The target is the ribonuclease P protein component from unclassified Gammaproteobacteria.

Target sequence: MGKELTLSKNLRRKKLTKEMFGWSVFSVTSEVSVFFNTNNDNKNSILVSIPKKAVKEAHKRNLLRRKTKEVFRLNAKREKTIDYLVRFNKFAEGFEGSLEDFFKNV

Starting antibody Fv, numbered sequentially along each chain: VH: QVQLQESGPGLVAPSQSLSITCTVSGFSLTRYNVNWVRQPPGKGLEWLGMIMGSDYTEYNSALKSRLSISKDNSKSQVFLKMNSLHTDDTARYYCARTEMGYLAYWGQGTTLTVSS VL: DIVLTQSPASLSASVGETVTITCRASGNLGLNVAWYQQKQGKSPQLLVYSASNLADGVPSRFSGSGSGTQYSLKINSLQPEDFGSYYCQHNYYNLLTFGGGTKLEIK

Modelled complex:
Amino acid sequence: MGKELTLSKNLRRKKLTKEMFGWSVFSVTSEVSVFFNTNNDNKNSILVSIPKKAVKEAHKRNLLRRKTKEVFRLNAKREKTIDYLVRFNKFAEGFEGSLEDFFKNV
Amino acid sequence: QVQLQESGPGLVAPSQSLSITCTVSGFSLTRYNVNWVRQPPGKGLEWLGMIMGSDYTEYNSALKSRLSISKDNSKSQVFLKMNSLHTDDTARYYCARTEMGYLAYWGQGTTLTVSS
Amino acid sequence: DIVLTQSPASLSASVGETVTITCRASGNLGLNVAWYQQKQGKSPQLLVYSASNLADGVPSRFSGSGSGTQYSLKINSLQPEDFGSYYCQHNYYNLLTFGGGTKLEIK
């Protein structure tokens, strides 16, 4: 019974942690970087980090999140089991193609 | 704070195997990547490979057939093993931790001499 | 594999001079290049990441630039403590490669 509760921690929602910045990284554009790490969860995951000082307007942050998650959904290789952190340092346009290429080559 | 320290045998004969240990403190090996880099005397840096928090490993393609990286998370130790040693493997061996995807924290290195 | 070629292999300069070290890649790396300094007998230290970002604690007289296949490290107003070797390094996804290094000797 206690092990079932412990095993369920793989179902927890991902949150930004300082350890993620110790992962492998690839600068997709000058505005967008991807930190990534192989996991043992049998699936890919994504977290999108857009600090308010990088993009002040909430609707712009939400737009970037939606675009990023869509590129991830369409392009992340199902046979890979990787945790992704996509981080924006400012508002970016036209990053989707470069991000697609990243997911196809990682 | 974050510290890495390498220890190894110092002197090994050709054709034998090397084992070097990186002991870390100030961070968990389950959450950070650790890399191995070597430097022959008077020469440049050569990346050997890395191990992720998930135990996934990657190796320098030229050396992959002779290298093995493993770790013991509970002992905070990362191990580099290299088989079929040559005198050209004489070098200082470093372990280093990633930060922002680059090697921000380094050990002091340990010297391996491969000689008859 | 993407090869990094540094130039020059060595150079001598006086305190107060400005020097530039270059790194050329055999393939497009975008911004995925770092620079390291190694003083004699010491471990390497990260200076620049993602082509142009200074690592914490690095003096502003250091600057990195470049993208694609050409990268530079510039040291303005050279100081005695800048003596040593400099390496560029790429992080092509999970694979890392160092350049051959540049030895900077101060007159």

Structures and binding changes alike are computed rather than measured, and reflect how a prediction model judges each variant's interface.

The first candidate, light Tyr93→Asp in CDR-L3, ranks worse than the starting design. It trades an aromatic ring for a short acid, but neither antibody can be placed reliably on the target, so contacts cannot explain the difference.

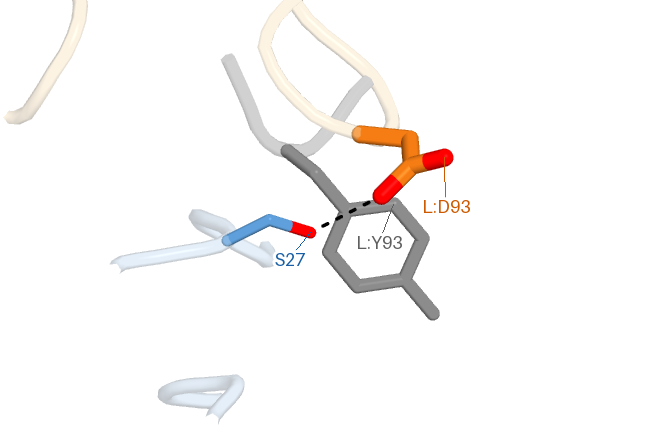
Light Tyr93→Asp near target Ser27, with the old binder laid onto the new pose, the old side chain gray, the new one orange and the target blue. Dashes in these pictures mark polar contacts in a single prediction; the text goes by what most predictions agree on, which may be fewer bonds.

Heavy Gly101→Lys, in CDR-H3, is predicted to diminish binding. A long, positively charged side chain appears where there was none, and the binding mode remains uncertain.

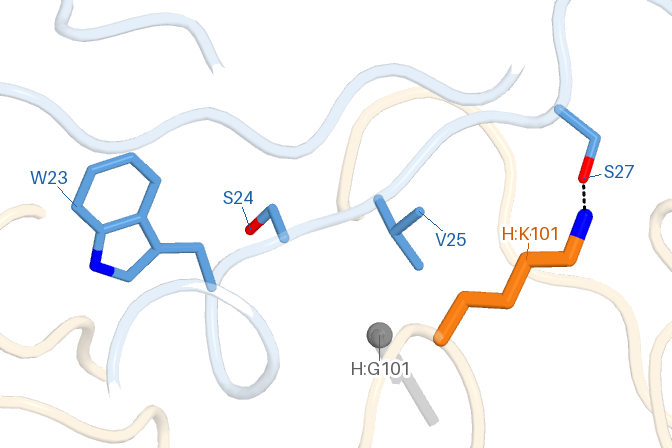
Heavy Gly101→Lys with target Trp23, Ser24, Val25 and Ser27.

Heavy Gly101→Ile comes out behind the starting design in the prediction. A branched hydrocarbon does not settle the pose either, leaving no dependable contacts to interpret.

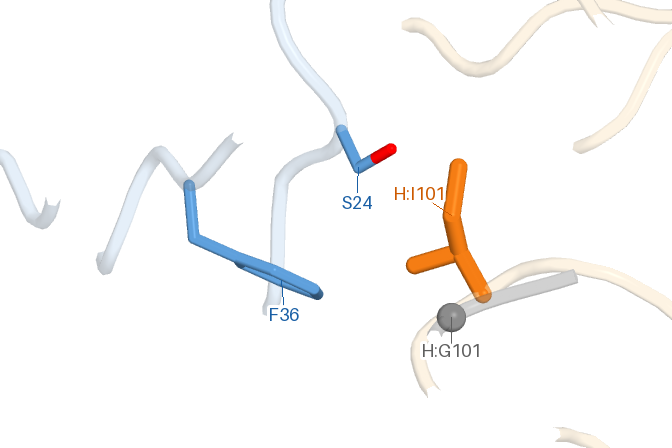
Heavy Gly101→Ile near target Ser24 and Phe36, with the old binder overlaid on the new pose.

Light Tyr93→Gly ranks worse. Removing the side chain altogether leaves the antibody's placement unresolved, and the starting design remains the current lead.

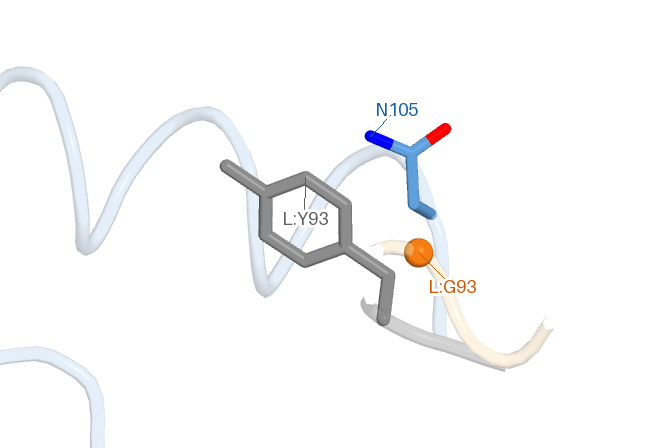
Light Tyr93→Gly near target Asn105, with the old binder superimposed on the new pose.

Heavy Gly53→Thr, in CDR-H2, is predicted to boost binding and becomes the current lead. The complex now has a credible pose, in which the threonine forms a hydrogen bond to target Asn37. A small polar residue suits an amide partner, which can both donate and accept hydrogen bonds. Replacing glycine may also make the loop less mobile.

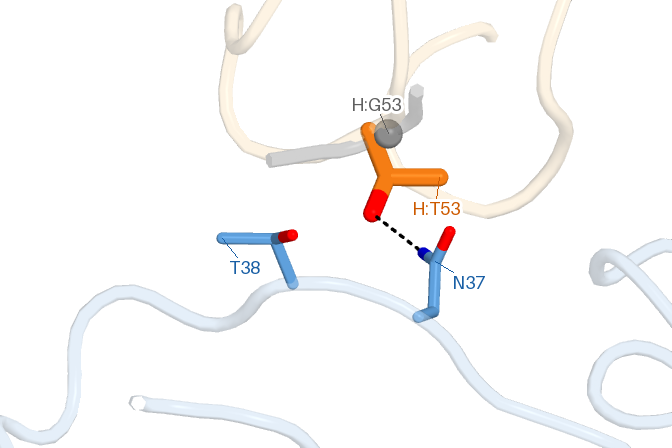
Heavy Gly53→Thr with target Asn37 and Thr38.

Against this new lead, light Tyr93→Met ranks far worse. The tyrosine rests against target Phe26, Phe102, Asn105 and Val106, a largely hydrophobic patch where a strand meets a helix. With methionine, the pose becomes uncertain. Hydrophobicity alone seems insufficient, perhaps because a flexible chain cannot reproduce the broad face of a ring.

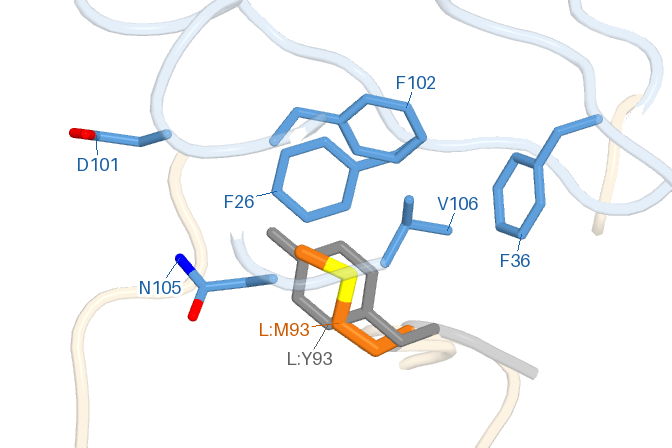
Light Tyr93→Met with target Phe26, Phe102, Asn105 and Val106.

Heavy Asn33→Ser, in CDR-H1, is predicted to diminish binding sharply. The original asparagine hydrogen-bonds to target Asn37, the same partner that heavy Thr53 uses, whereas the serine candidate has no reliable placement. Serine is polar too, but may be too short to preserve the bond.

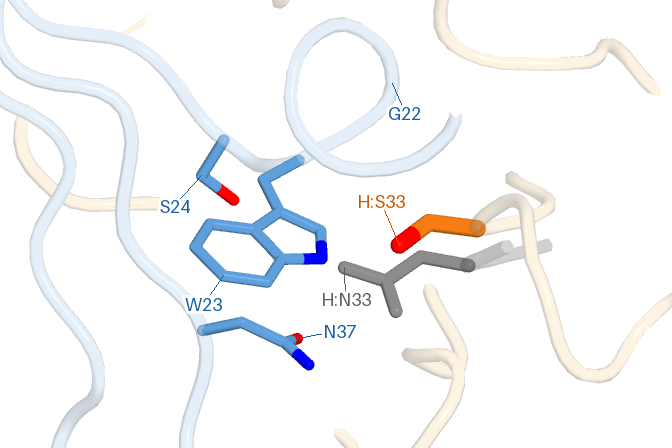
Heavy Asn33→Ser beside target Gly22, Trp23, Ser24 and Asn37.

Light Tyr93→Arg comes out far behind in the prediction. The ring's contacts around target Phe26 and Phe102 give way to an ill-defined complex. Although arginine can stack on aromatic residues, its charge and flexibility probably suit this patch poorly.

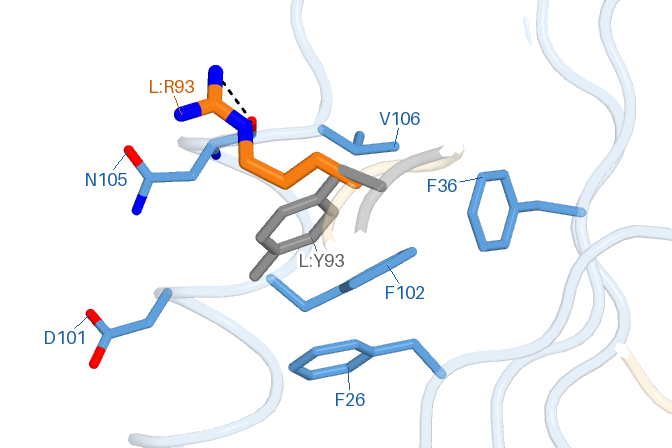
Light Tyr93→Arg with target Phe26, Asp101, Phe102 and Val106.

Heavy Tyr32→Phe, in CDR-H1, leaves predicted binding about level and is not carried forward. Tyrosine lies against target Glu19 and Gly22, while phenylalanine keeps only the Gly22 contact. This suggests that the hydroxyl and the contact with Glu19 add little, provided a ring still covers the helix at the glycine.

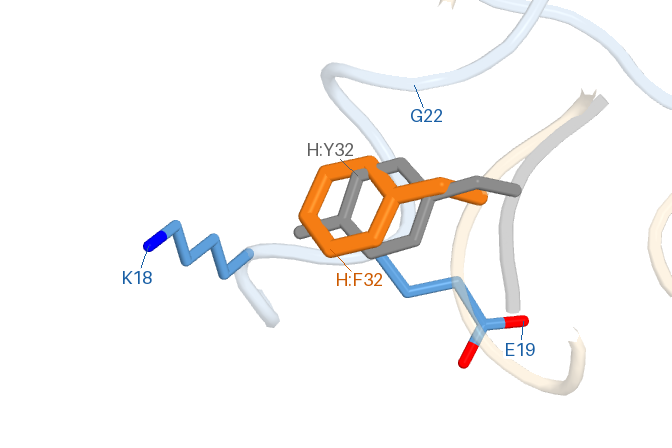
Heavy Tyr32→Phe beside target Lys18, Glu19 and Gly22.

With light Tyr93→Val, the design ranks worse than the current lead. Its pose is no longer dependable, and valine is probably too small to span the patch from target Phe26 to Val106. Taken together, the replacements at this position point to a preference for a large aromatic side chain.

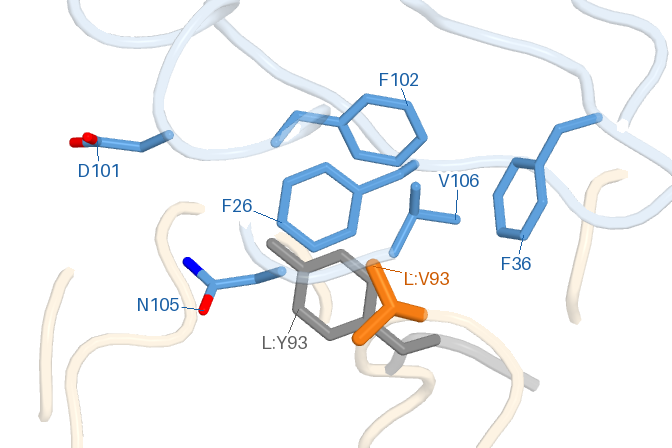
Light Tyr93→Val with target Phe26, Phe102, Asn105 and Val106.

Heavy Thr98→Leu, in CDR-H3, is predicted to boost binding greatly and joins heavy Thr53 in the current lead. Threonine sits against target Gly22, whereas leucine only grazes target Phe21, Gly22, Trp23 and Ser24. Elsewhere, light Leu31 gains a contact with target Thr29. Such modest changes do not explain so large an effect. Leucine may instead support the shape of the loop or the way the two chains sit on the target.

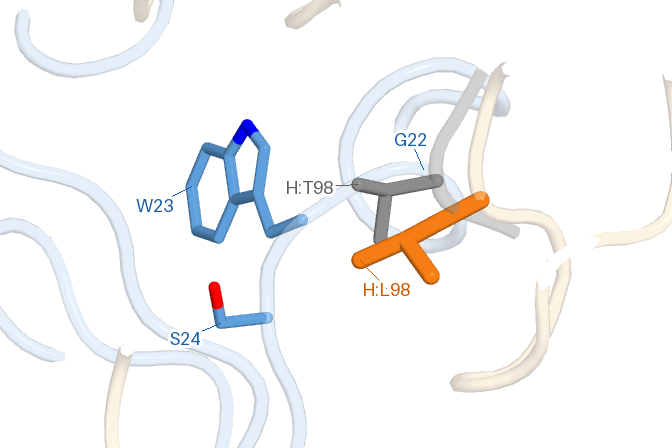
Heavy Thr98→Leu near target Gly22, Trp23 and Ser24.

Light Gly30→Ile, in CDR-L1, comes out ahead in the prediction and is added to the current lead. Glycine makes no consistent contact, but isoleucine nestles against target Val28 and Thr29, branched strand residues whose methyl groups suit a hydrocarbon partner.

The interface also shifts elsewhere. Heavy Ser54 gains contact with target Thr38, and light Asn91 forms a hydrogen bond to the backbone of target Val25. In exchange, light Leu31 leaves target Thr29, and hydrogen bonds are lost from light Ser50 to target Ser27 and from light Asn94 to target Ser24. The gains appear to outweigh these losses.

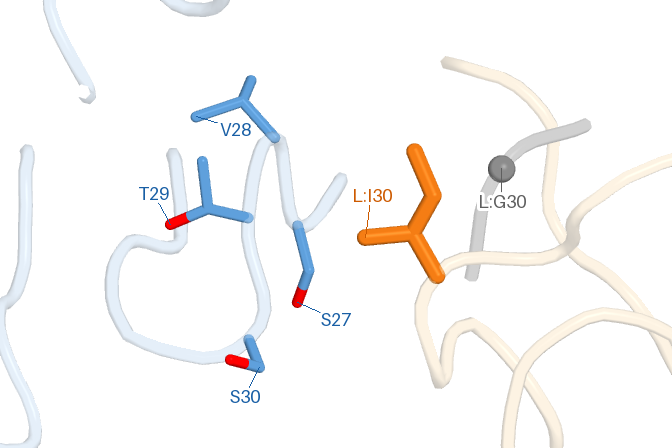
Light Gly30→Ile along target Ser27, Val28, Thr29 and Ser30.

Heavy Ser54→Val, in CDR-H2, ranks worse. Serine touches target Thr38 and Asn39, and its backbone hydrogen-bonds to target Asn40. Valine touches these same residues but lacks the bond, while heavy Leu98 settles against target Gly22. On this polar stretch, added nonpolar contact seems a poor exchange for a hydrogen bond.

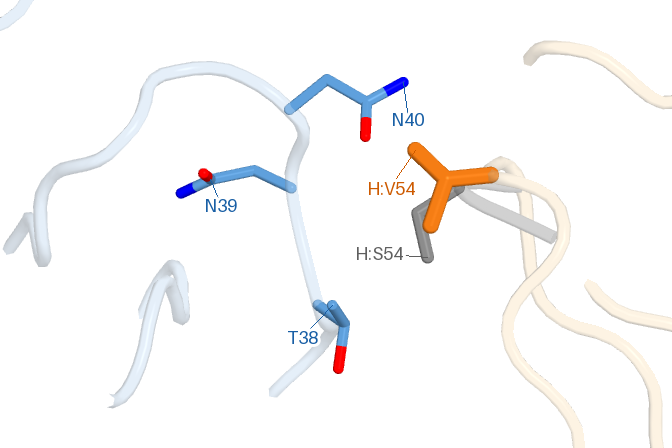
Heavy Ser54→Val with target Thr38, Asn39 and Asn40.

The mutation heavy Ser54→Asn is predicted to diminish binding. Asparagine stays against target Thr38 and forms hydrogen bonds to it and to the backbone of target Asn39. However, the bond to target Asn40 disappears, and light Tyr92 loses its contact with target Phe26. Both replacements are larger than serine and both forfeit the Asn40 bond, suggesting that a small residue lets this loop sit more favorably.

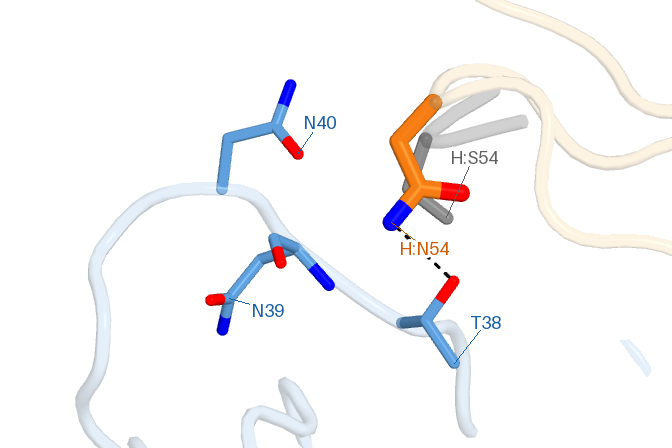
Heavy Ser54→Asn beside target Thr38, Asn39 and Asn40.

Heavy Gly101→Ala falls far behind the current lead in the prediction. Glycine shares a main-chain hydrogen bond with the backbone of target Phe21, whereas alanine touches target Val25 instead. Heavy Tyr102 loses its own contact with Val25, and heavy Ser54 loses its bond to target Asn40. A single methyl group seems enough to disturb the fit, through crowding or by restricting the backbone angles available to the loop.

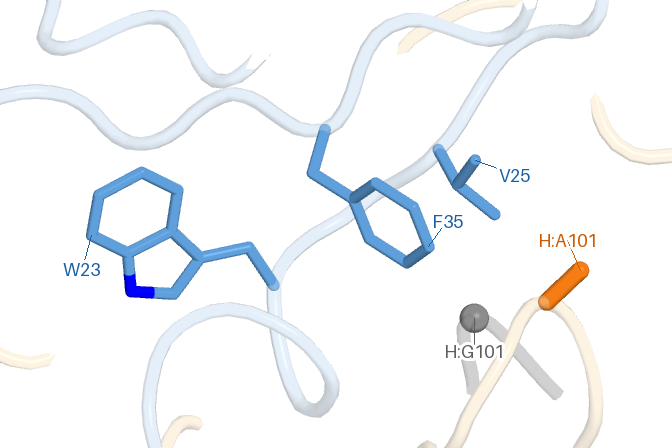
Heavy Gly101→Ala with target Trp23, Val25 and Phe35.

Heavy Tyr32→Asp ranks far worse. The ring that covers target Glu19 and Gly22 is gone, and no trustworthy pose remains. Since phenylalanine is tolerated in an earlier lead, the likely causes are the missing aromatic surface and a negative charge placed near Glu19.

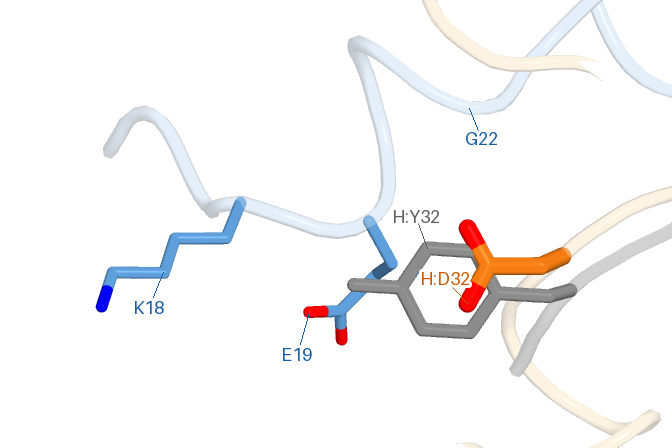
Heavy Tyr32→Asp near target Lys18, Glu19 and Gly22, with the variant laid onto the earlier design's pose.

Heavy Gly101→Ile, now made in the current lead, is predicted to diminish binding severely. Where glycine bonds to the backbone of target Phe21, isoleucine leaves the whole placement in doubt. As with alanine and lysine, the position appears unable to accommodate a side chain.

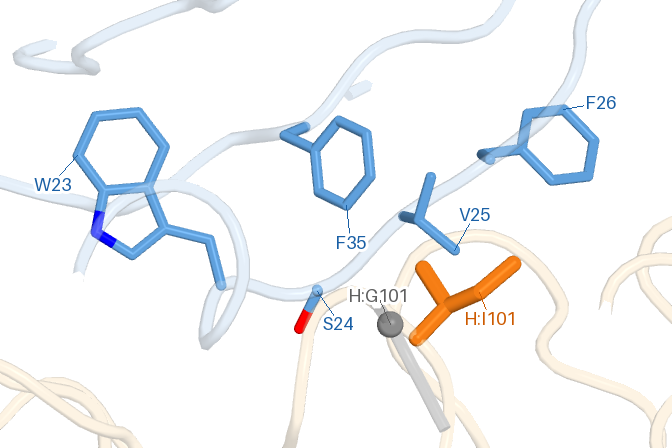
Heavy Gly101→Ile near target Trp23, Val25 and Phe35, with the variant overlaid on the earlier design's pose.

The best design overall carries heavy Gly53→Thr + heavy Thr98→Leu + light Gly30→Ile. It ranks far better than the start, and its interface is predicted with confidence.

Final sequence: VH: QVQLQESGPGLVAPSQSLSITCTVSGFSLTRYNVNWVRQPPGKGLEWLGMIMTSDYTEYNSALKSRLSISKDNSKSQVFLKMNSLHTDDTARYYCARLEMGYLAYWGQGTTLTVSS VL: DIVLTQSPASLSASVGETVTITCRASGNLILNVAWYQQKQGKSPQLLVYSASNLADGVPSRFSGSGSGTQYSLKINSLQPEDFGSYYCQHNYYNLLTFGGGTKLEIK

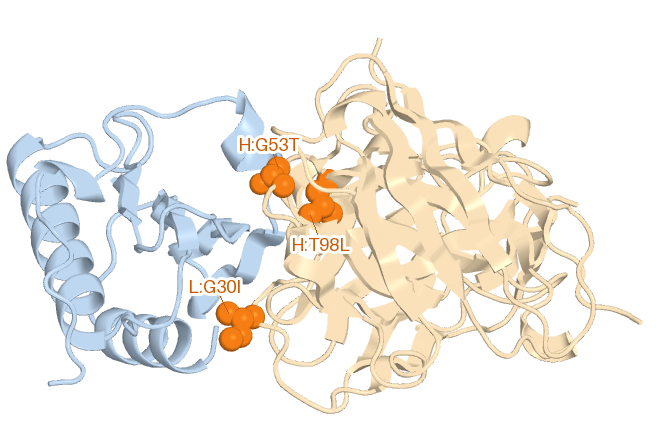
The whole final complex, with the target pale blue, the binder pale orange and the side chains that differ from the start shown as orange spheres.

Against this target, the predictions favor aromatic and aliphatic packing from the light chain. Tyrosine at light 93 covers target Phe26, Phe102, Asn105 and Val106, and a branched hydrophobic residue at light 30 meets target Val28 and Thr29. Light Asn32 and Asn91 add hydrogen bonds to the target backbone at Ser27 and Val25, respectively.

In the heavy chain, they favor compact polar residues facing target Asn37 through Asn40: asparagine at 33, threonine at 53 and serine at 54. Beside the target helix containing Phe21 and Gly22, they favor an aromatic ring at heavy 32, leucine at heavy 98 and glycine at heavy 101, whose backbone joins that of heavy Met100 in bonding to Phe21. The changes to avoid, by the same predictions, are adding a side chain at heavy 101, enlarging heavy 54, shortening heavy 33, putting an acid at heavy 32 and removing the ring at light 93.